The target, a secretion system C-terminal sorting domain-containing protein from Flavobacteriaceae: MEGFSIYPNPVSNNVFTISSASSLEKQVKLYNTVGTLVLDKIVSNKQRINVSHLNAGIYILRVIENNKTATRKLVIK

The starting binder, an antibody Fv numbered sequentially along each chain: VH: EVQLQQSGAELVKPGASVKLSCTASGFTFDDYYSHWVKQRPEQGLEWIGRIDAENGLTKYDPKFQGKATITADTSSNSAYLQLSSLTSEDTAVYYCSRSQYLGTMHYWGQGTLVTVSA VL: DIQMTQSPSSLSASLGGKVTITCKASQDIDDDVAWYQHKPGKGPRLLIHYASQLHPGIPSRFSGSGSGRDYSFSISNLEPEDIATYYCLQSLLTSTFGGGTKLEIK

A model of the two together, with the target as the first chain:
């Protein structure tokens, strides 16, 4: 996924943003360390994503855009 | 307890329009999707589309583009399906559902029968 | 748009037995598949989500597996209340139901 980034990481104020080179809609999935899905949402490029309902910890972020996928570690403080 | 209550059965003529409603009780989530699903007699389920309750953005299966319009009114905790230019192919039961996660439709209405007959 | 091919379209099985239903997607759907039970006069009931995760309150005799394009759903220890039609649903960006499987218990 060209130009993909997430910020801030670590997340310190319950919100993070994802972006890529494309303005296409993105499906954002977040998994905890045991593989349980805890977020599944359609977002726009550079949309703010609220994670205030999630405990601090390490998560696996998957983002899908037009059959392209990006995977990152997300740290929530 | 969450309940989705749908409007009553409709008997309509070809070429008309109809608007179905789905109202939640006991549902307090602010961030969710409302979906509509069609089932023709003796046939399977078809996803029509969804609306994002937070921003009002819709997504439709291509088969329902121009046929279906999904709207929501968060103040009344309701979602709506409008069907236009009705034909006999639109005779079906229509279900509403809600999900907090896109692919997890946990809450469902009882279905609304629409009959298109001359 | 994504196609979901569900097999078989119908099946008959004995009480206490096991059945397996499959869905094949036209592309990789990243485990974004759920399985629903549907009985006449009621809304569908969610059984399995994200390929293999049992929804809270659903008996463990229901299970799901698979990855990529190929997914399976199984019911073991069949009971009379399992008479229903079962559907897979993909939810990668859009949603698409499989054609359904009518289950009868003889």
């Amino acid at each position: 996924m060209e130009g993909f980034s997430i910020y801030p990481n670590p997340v310190s104020n319950n919100v993070f943003t994802i972006s890529s080179a494309s303005s296409l809609e993105k499906q954002v999935k977040l998994y905890n360390t045991v593989g349980t899905l805890v977020l599944d949402k359609i977002v726009s490029n550079k949309q703010r994503i609220n994670v205030s309902h999630l405990n601090a910890g390490i998560y696996i972020l998957r983002v899908i855009e037009n059959n392209k996928t990006a995977t990152r570690k997300l740290v929530i403080k | 307890e969450v309940q989705l209550q749908q409007s009553g059965a409709e008997l309509v003529k070809p070429g008309a329009s109809v608007k179905l409603s789905c109202t939640a009780s006991g549902f307090t989530f602010d961030d969710y999707y409302s979906h509509w699903v069609k089932q023709r007699p003796e046939q399977g389920l078809e996803w029509i589309g969804r609306i994002d309750a937070e921003n009002g953005l819709t997504k439709y299966d291509p088969k329902f583009q121009g046929k279906a319009t999904i709207t929501a009114d968060t103040s009344s905790n309701s979602a709506y399906l409008q069907l236009s230019s009705l034909t006999s192919e639109d005779t079906a039961v229509y279900y509403c559902s809600r999900s907090q996660y896109l692919g997890t439709m946990h809450y469902w209405g009882q279905g609304t029968l629409v009959t298109v007959s001359a | 748009d994504i196609q979901m091919t569900q097999s078989p379209s119908s099946l008959s099985a004995s009480l206490g037995g096991k059945v397996t239903i499959t869905c094949k997607a036209s592309q990789d759907i990243d485990d974004d598949v759920a399985w629903y039970q549907h009985k006449p006069g009621k809304g569908p009931r969610l059984l399995i989500h994200y390929a293999s995760q049992l929804h809270p309150g659903i008996p463990s005799r229901f299970s799901g597996s698979g990855s990529g394009r190929d997914y399976s759903f199984s019911i073991s220890n069949l009971e009379p209340e399992d008479i229903a039609t079962y559907y897979c649903l993909q939810s990668l960006l859009t949603s698409t139901f499989g054609g359904g499987t009518k289950l009868e218990i003889k």

The site spans target strands carrying Q27, K29, V38 to I42, R62 and I64, and loop residues including E25, L37 and Q47. All structures and outcomes here are computed, not measured. Each trial mutates the reference, the best design so far, and is compared with it.

## Trial 1

What is the effect of light-chain L92F on binding?

Prediction: Strongly negative. In CDR-L3, L92 rests against target I64. Phenylalanine is also hydrophobic, yet the variant has no reliable pose, and the contacts do not explain why. The starting design remains the reference.

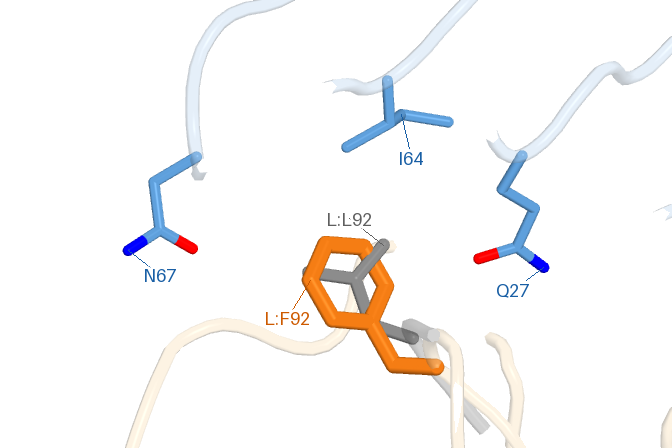
Light-chain L92F near target Q27, I64 and N67, with the old side chain gray, the new one orange and target residues blue. Here and below, any dashes link polar atoms that lie close in one sampled model; some don't hold up in repeat predictions, and the text doesn't count them.

## Trial 2

With heavy-chain D31E and light-chain D30S and L93S, is binding tightened or loosened?

Prediction: Greatly loosened, by the look of it. Heavy-chain D31 pairs with target K41, light-chain D30 with K29 and R62, and light-chain L93 lies against Q27. The serines remove a charge and a hydrophobic surface, but with no dependable pose and three mutations, the cause is unresolved.

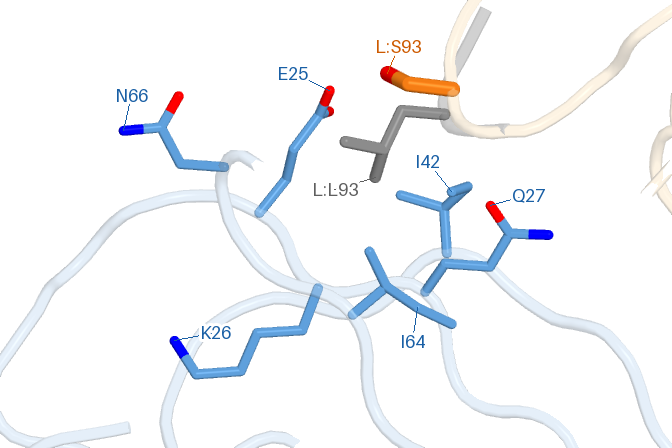
Light-chain L93S, overlaid on the reference pose, near target E25, K26, Q27 and I64.

## Trial 3

Does the light-chain D32N variant lose affinity?

Prediction: Yes, a great deal. In CDR-L1, D32 hydrogen-bonds to target Q27 and forms a salt bridge with K29, although it sits near the like-charged D40. Asparagine keeps the shape without the charge, and no convincing complex emerges. The K29 attraction probably outweighs any repulsion from D40.

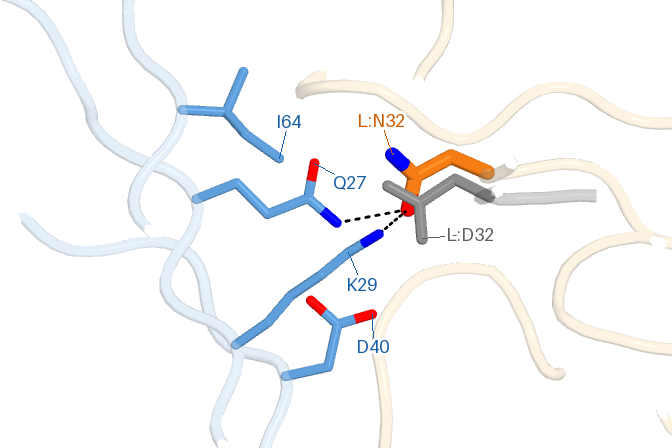
Light-chain D32N near target Q27, K29 and D40.

## Trial 4

How do heavy-chain L102T and light-chain L93P affect binding?

Prediction: Very negatively. In CDR-H3, L102 touches target Q27 and I42 and bonds backbone to backbone with D40, while light-chain L93 makes a backbone hydrogen bond to Q27. Threonine offers less hydrophobic surface and proline constrains the backbone. Either could explain the uncertain pose.

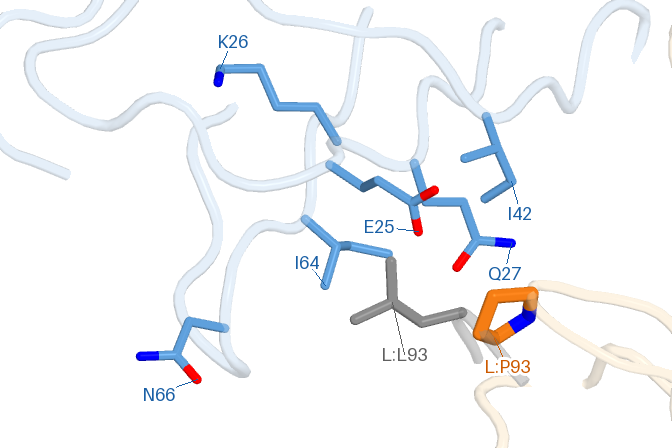
Light-chain L93P near target E25, K26, Q27 and I64.

## Trial 5

Does light-chain D32E tighten or loosen binding?

Prediction: Seemingly neither. Glutamate keeps the hydrogen bond to target Q27 and the salt bridge with K29, adds packing against K29, and stays close to D40. Beside D32N, this suggests that charge matters more than length here. The reference keeps D32.

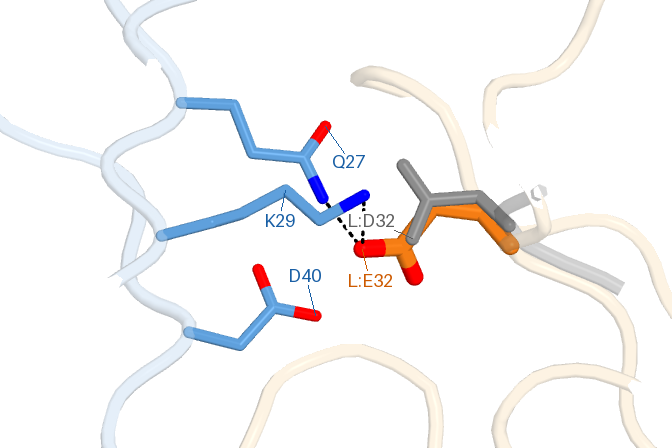
Light-chain D32E near target Q27, K29 and D40.

## Trial 6

Do heavy-chain R50L and light-chain S91V and L92P cost affinity?

Prediction: Yes, heavily. Heavy-chain R50 only grazes target I42, while light-chain S91 bonds to Q27 through its backbone and L92 contacts I64. Adjacent valine and proline might distort CDR-L3, but the variant cannot be placed reliably and no mutation is isolated.

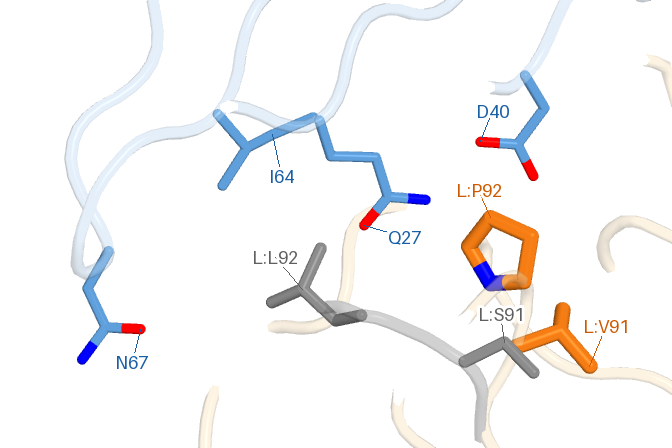
Light-chain S91V and L92P, overlaid on the reference pose, near target Q27, D40 and I64.

## Trial 7

What is the effect of heavy-chain K59W with light-chain Y50R and S91T?

Prediction: Strongly negative. Tryptophan cannot reproduce the salt bridge from heavy-chain K59 to target E25. Arginine replaces the CDR-L2 ring that lies against L37 and hydrogen-bonds to D40, and S91T adds a methyl group. No trustworthy pose shows which matters most.

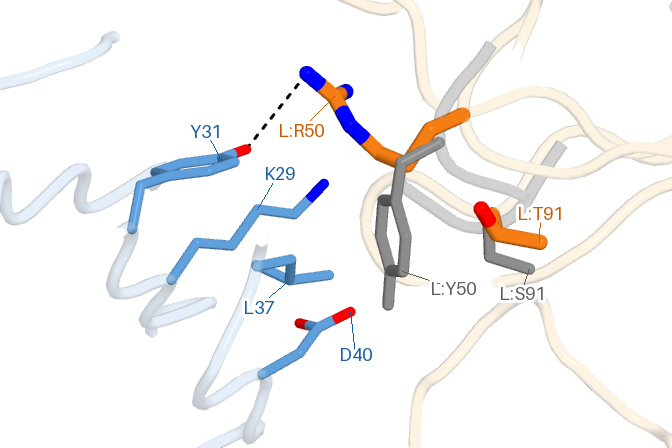
Light-chain Y50R and S91T near target K29, Y31, L37 and D40.

## Trial 8

With heavy-chain D31Y and G103P, is binding tightened or loosened?

Prediction: Loosened, it appears. In CDR-H1, Y31 trades a salt bridge with target K41 for packing and a hydrogen bond at N50. P103 presses against D40, which glycine hardly reached. Light-chain D30 gains contact with I64, but heavy-chain L102 leaves Q27. The gains apparently fall short of the losses, and the reference stands.

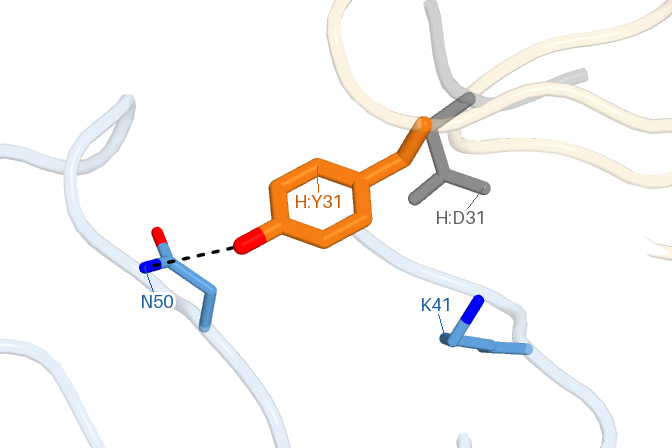
Heavy-chain D31Y near target K41 and N50.

## Trial 9

Does the variant with heavy-chain Q100D and G103Y lose affinity?

Prediction: Yes, much is lost. Both original CDR-H3 residues only brush target D40. Aspartate there may bring like charges together, though without a credible pose its effect cannot be separated from the tyrosine's.

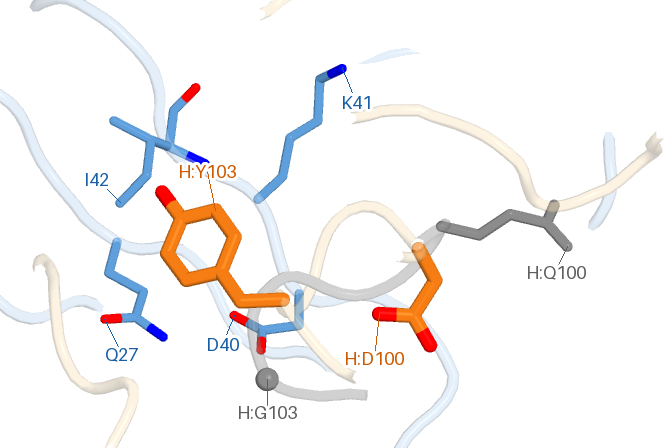
Heavy-chain Q100D and G103Y, overlaid on the reference pose, near target D40, K41 and I42.

## Trial 10

What do heavy-chain L102Y and G103Y with light-chain L92F do to binding?

Prediction: The effect is positive. CDR-H3 shifts along the target strand. Y103 takes over the backbone pairing with D40 and the packing on I42 from L102, while Y102 covers L37 and V38 and hydrogen-bonds to the L37 backbone. Light-chain F92 keeps the I64 contact.

Elsewhere in the heavy chain, R50 gains a salt bridge with target E25, and D52 and N55 bond to Q47. D31 and E54 lose their K41 salt bridges, and Y101 its bond to V38. L92F and G103Y both appeared in poorer variants, so their effects seem to depend on context. All three mutations enter the reference.

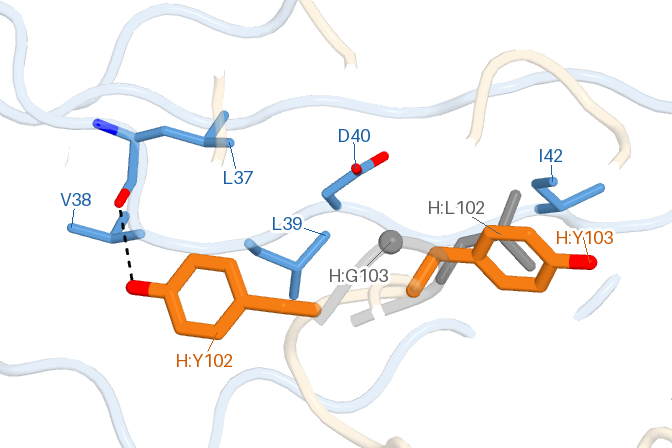
Heavy-chain L102Y and G103Y near target L37, V38, D40 and I42, with the previous binder overlaid on the new pose.

## Trial 11

Is binding tightened or loosened by light-chain Y50V?

Prediction: Much loosened, by the look of it. In the current pose, Y50 spans target K29, Y31 and L37 and hydrogen-bonds to Y31. Valine reaches only L37, and heavy-chain Q100 loses its backbone bond to K41. The position seems to need tyrosine's broad ring, and perhaps its hydroxyl.

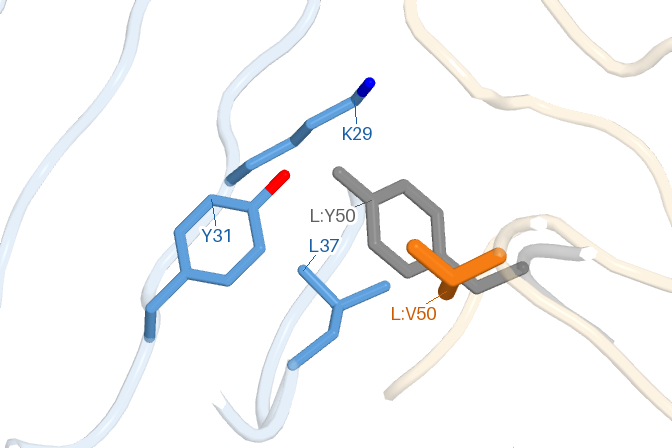
Light-chain Y50V near target K29, Y31 and L37.

## Trial 12

Does heavy-chain Y102L cost affinity?

Prediction: Yes, affinity is lost. Leucine lies against target L37, V38 and L39 but drops the hydrogen bond to the L37 backbone. Heavy-chain Q100 also loses its bond to K41, and light-chain Y50 its packing on K29. Heavy-chain D31 regains its K41 salt bridge and R50 meets I42, evidently without compensating. This single reversal supports keeping Y102.

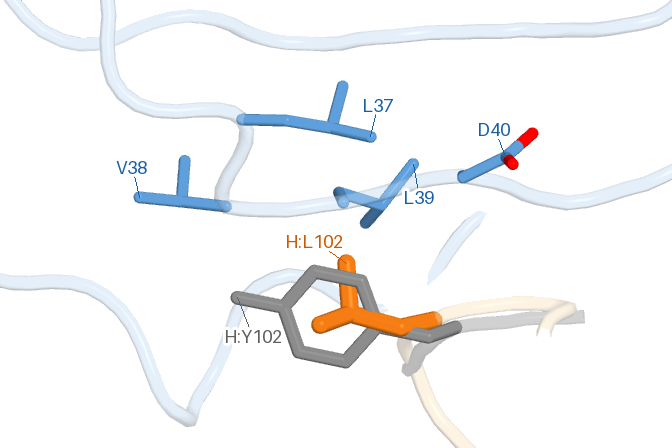
Heavy-chain Y102L near target L37, V38, L39 and D40.

## Trial 13

What is the effect of heavy-chain E54Q with light-chain S91T?

Prediction: Positive. In CDR-H2, position 54 exchanges a salt bridge with target R48 for packing and a hydrogen bond at Q47, which suits a neutral amide. Light-chain T91 preserves the backbone bond to Q27. The visible change is at 54, but neither mutation is tested alone. Both are carried forward.

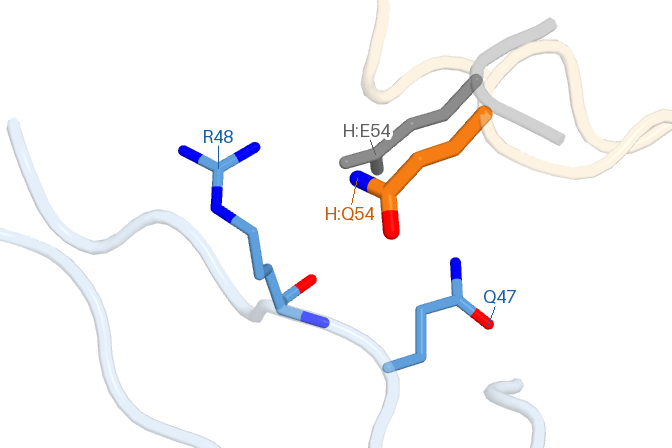
Heavy-chain E54Q near target Q47 and R48.

## Trial 14

With heavy-chain D31E, Y102N and Y103W, is binding tightened or loosened?

Prediction: Sharply loosened, it seems. D31 now bonds to target K41 and N50, while the two tyrosines cover L37 through D40 and I42. Asparagine removes one ring and tryptophan enlarges the other, plausibly spoiling that fit. The pose is too uncertain to confirm this or to assess D31E.

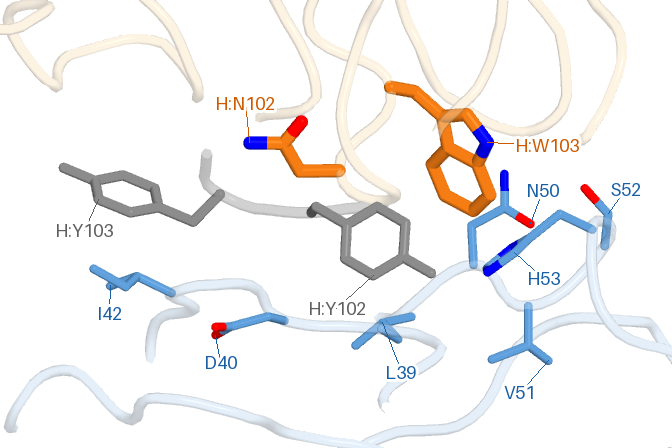
Heavy-chain Y102N and Y103W near target L39, D40, I42 and H53.

## Trial 15

Does the light-chain L93F variant lose affinity?

Prediction: No, it gains affinity. Phenylalanine keeps the backbone bond to target Q27 and extends the packing from Q27 alone to E25, K26 and I64. Heavy-chain K59 also regains its E25 salt bridge. The ring probably covers nonpolar parts of these residues that leucine misses. F93 joins the reference.

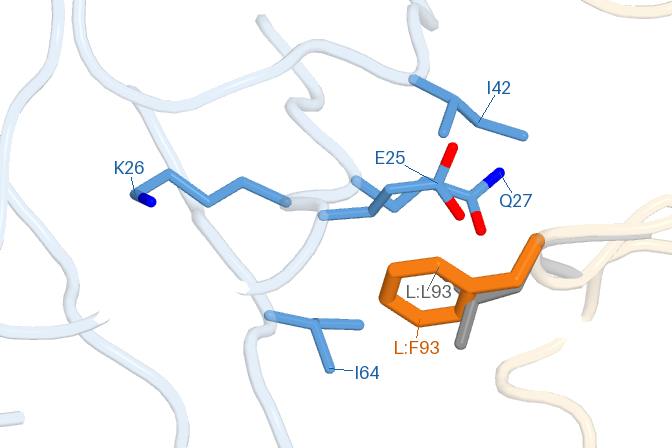
Light-chain L93F near target E25, K26, Q27 and I64.

## Trial 16

How do light-chain T91L and F93L affect binding?

Prediction: Very negatively. Both backbone bonds to target Q27 survive, and light-chain D32 adds a hydrogen bond there, but packing at 93 shrinks to Q27 alone. Heavy-chain D31, K59 and Y101 lose their links to N50, E25 and S52, respectively. Undoing L93F likely explains part of the drop, and the bulkier leucine at 91 may add to it. Neither is kept.

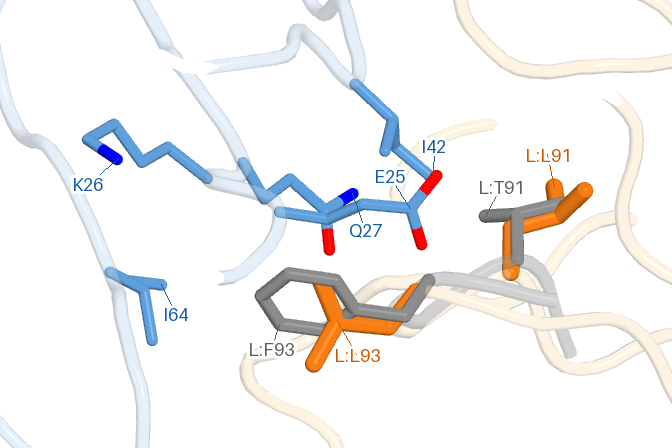
Light-chain T91L and F93L near target E25, K26, Q27 and I64.

## What the target wants

The best design comes from trial 15: VH: EVQLQQSGAELVKPGASVKLSCTASGFTFDDYYSHWVKQRPEQGLEWIGRIDAQNGLTKYDPKFQGKATITADTSSNSAYLQLSSLTSEDTAVYYCSRSQYYYTMHYWGQGTLVTVSA VL: DIQMTQSPSSLSASLGGKVTITCKASQDIDDDVAWYQHKPGKGPRLLIHYASQLHPGIPSRFSGSGSGRDYSFSISNLEPEDIATYYCLQTFFTSTFGGGTKLEIK

It carries heavy-chain E54Q, L102Y and G103Y and light-chain S91T, L92F and L93F, and is predicted to bind far better than the start.

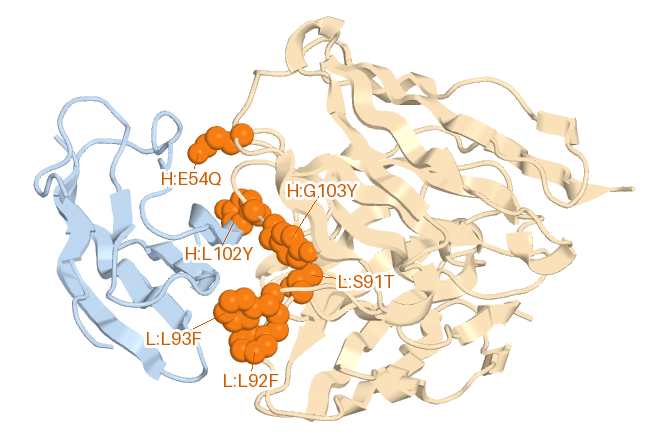
The final complex, with the target pale blue, the binder pale orange and side chains that differ from the start as orange spheres.

The predictions favor a CDR-H3 that pairs its backbone with target D40, with tyrosines at heavy-chain 102 and 103 covering the stretch from L37 to I42. They favor aromatic rings in the light chain too: Y50 against target K29, Y31 and L37, and F93 across E25 to Q27 and I64.

Light-chain 32 prefers an acid, of either length, facing target K29. Other polar contacts are less directly tested: light-chain D30 meets K29 and R62, heavy-chain R50 and K59 meet E25, and heavy-chain D52, Q54 and N55 bond to Q47.

The predictions argue against neutralizing light-chain 32 or replacing the rings at light-chain 50 and 93 or heavy-chain 102 with smaller aliphatic side chains. Added bulk is not favored everywhere: light-chain F92 is disfavored alone and appears in improved designs only alongside the two CDR-H3 tyrosines.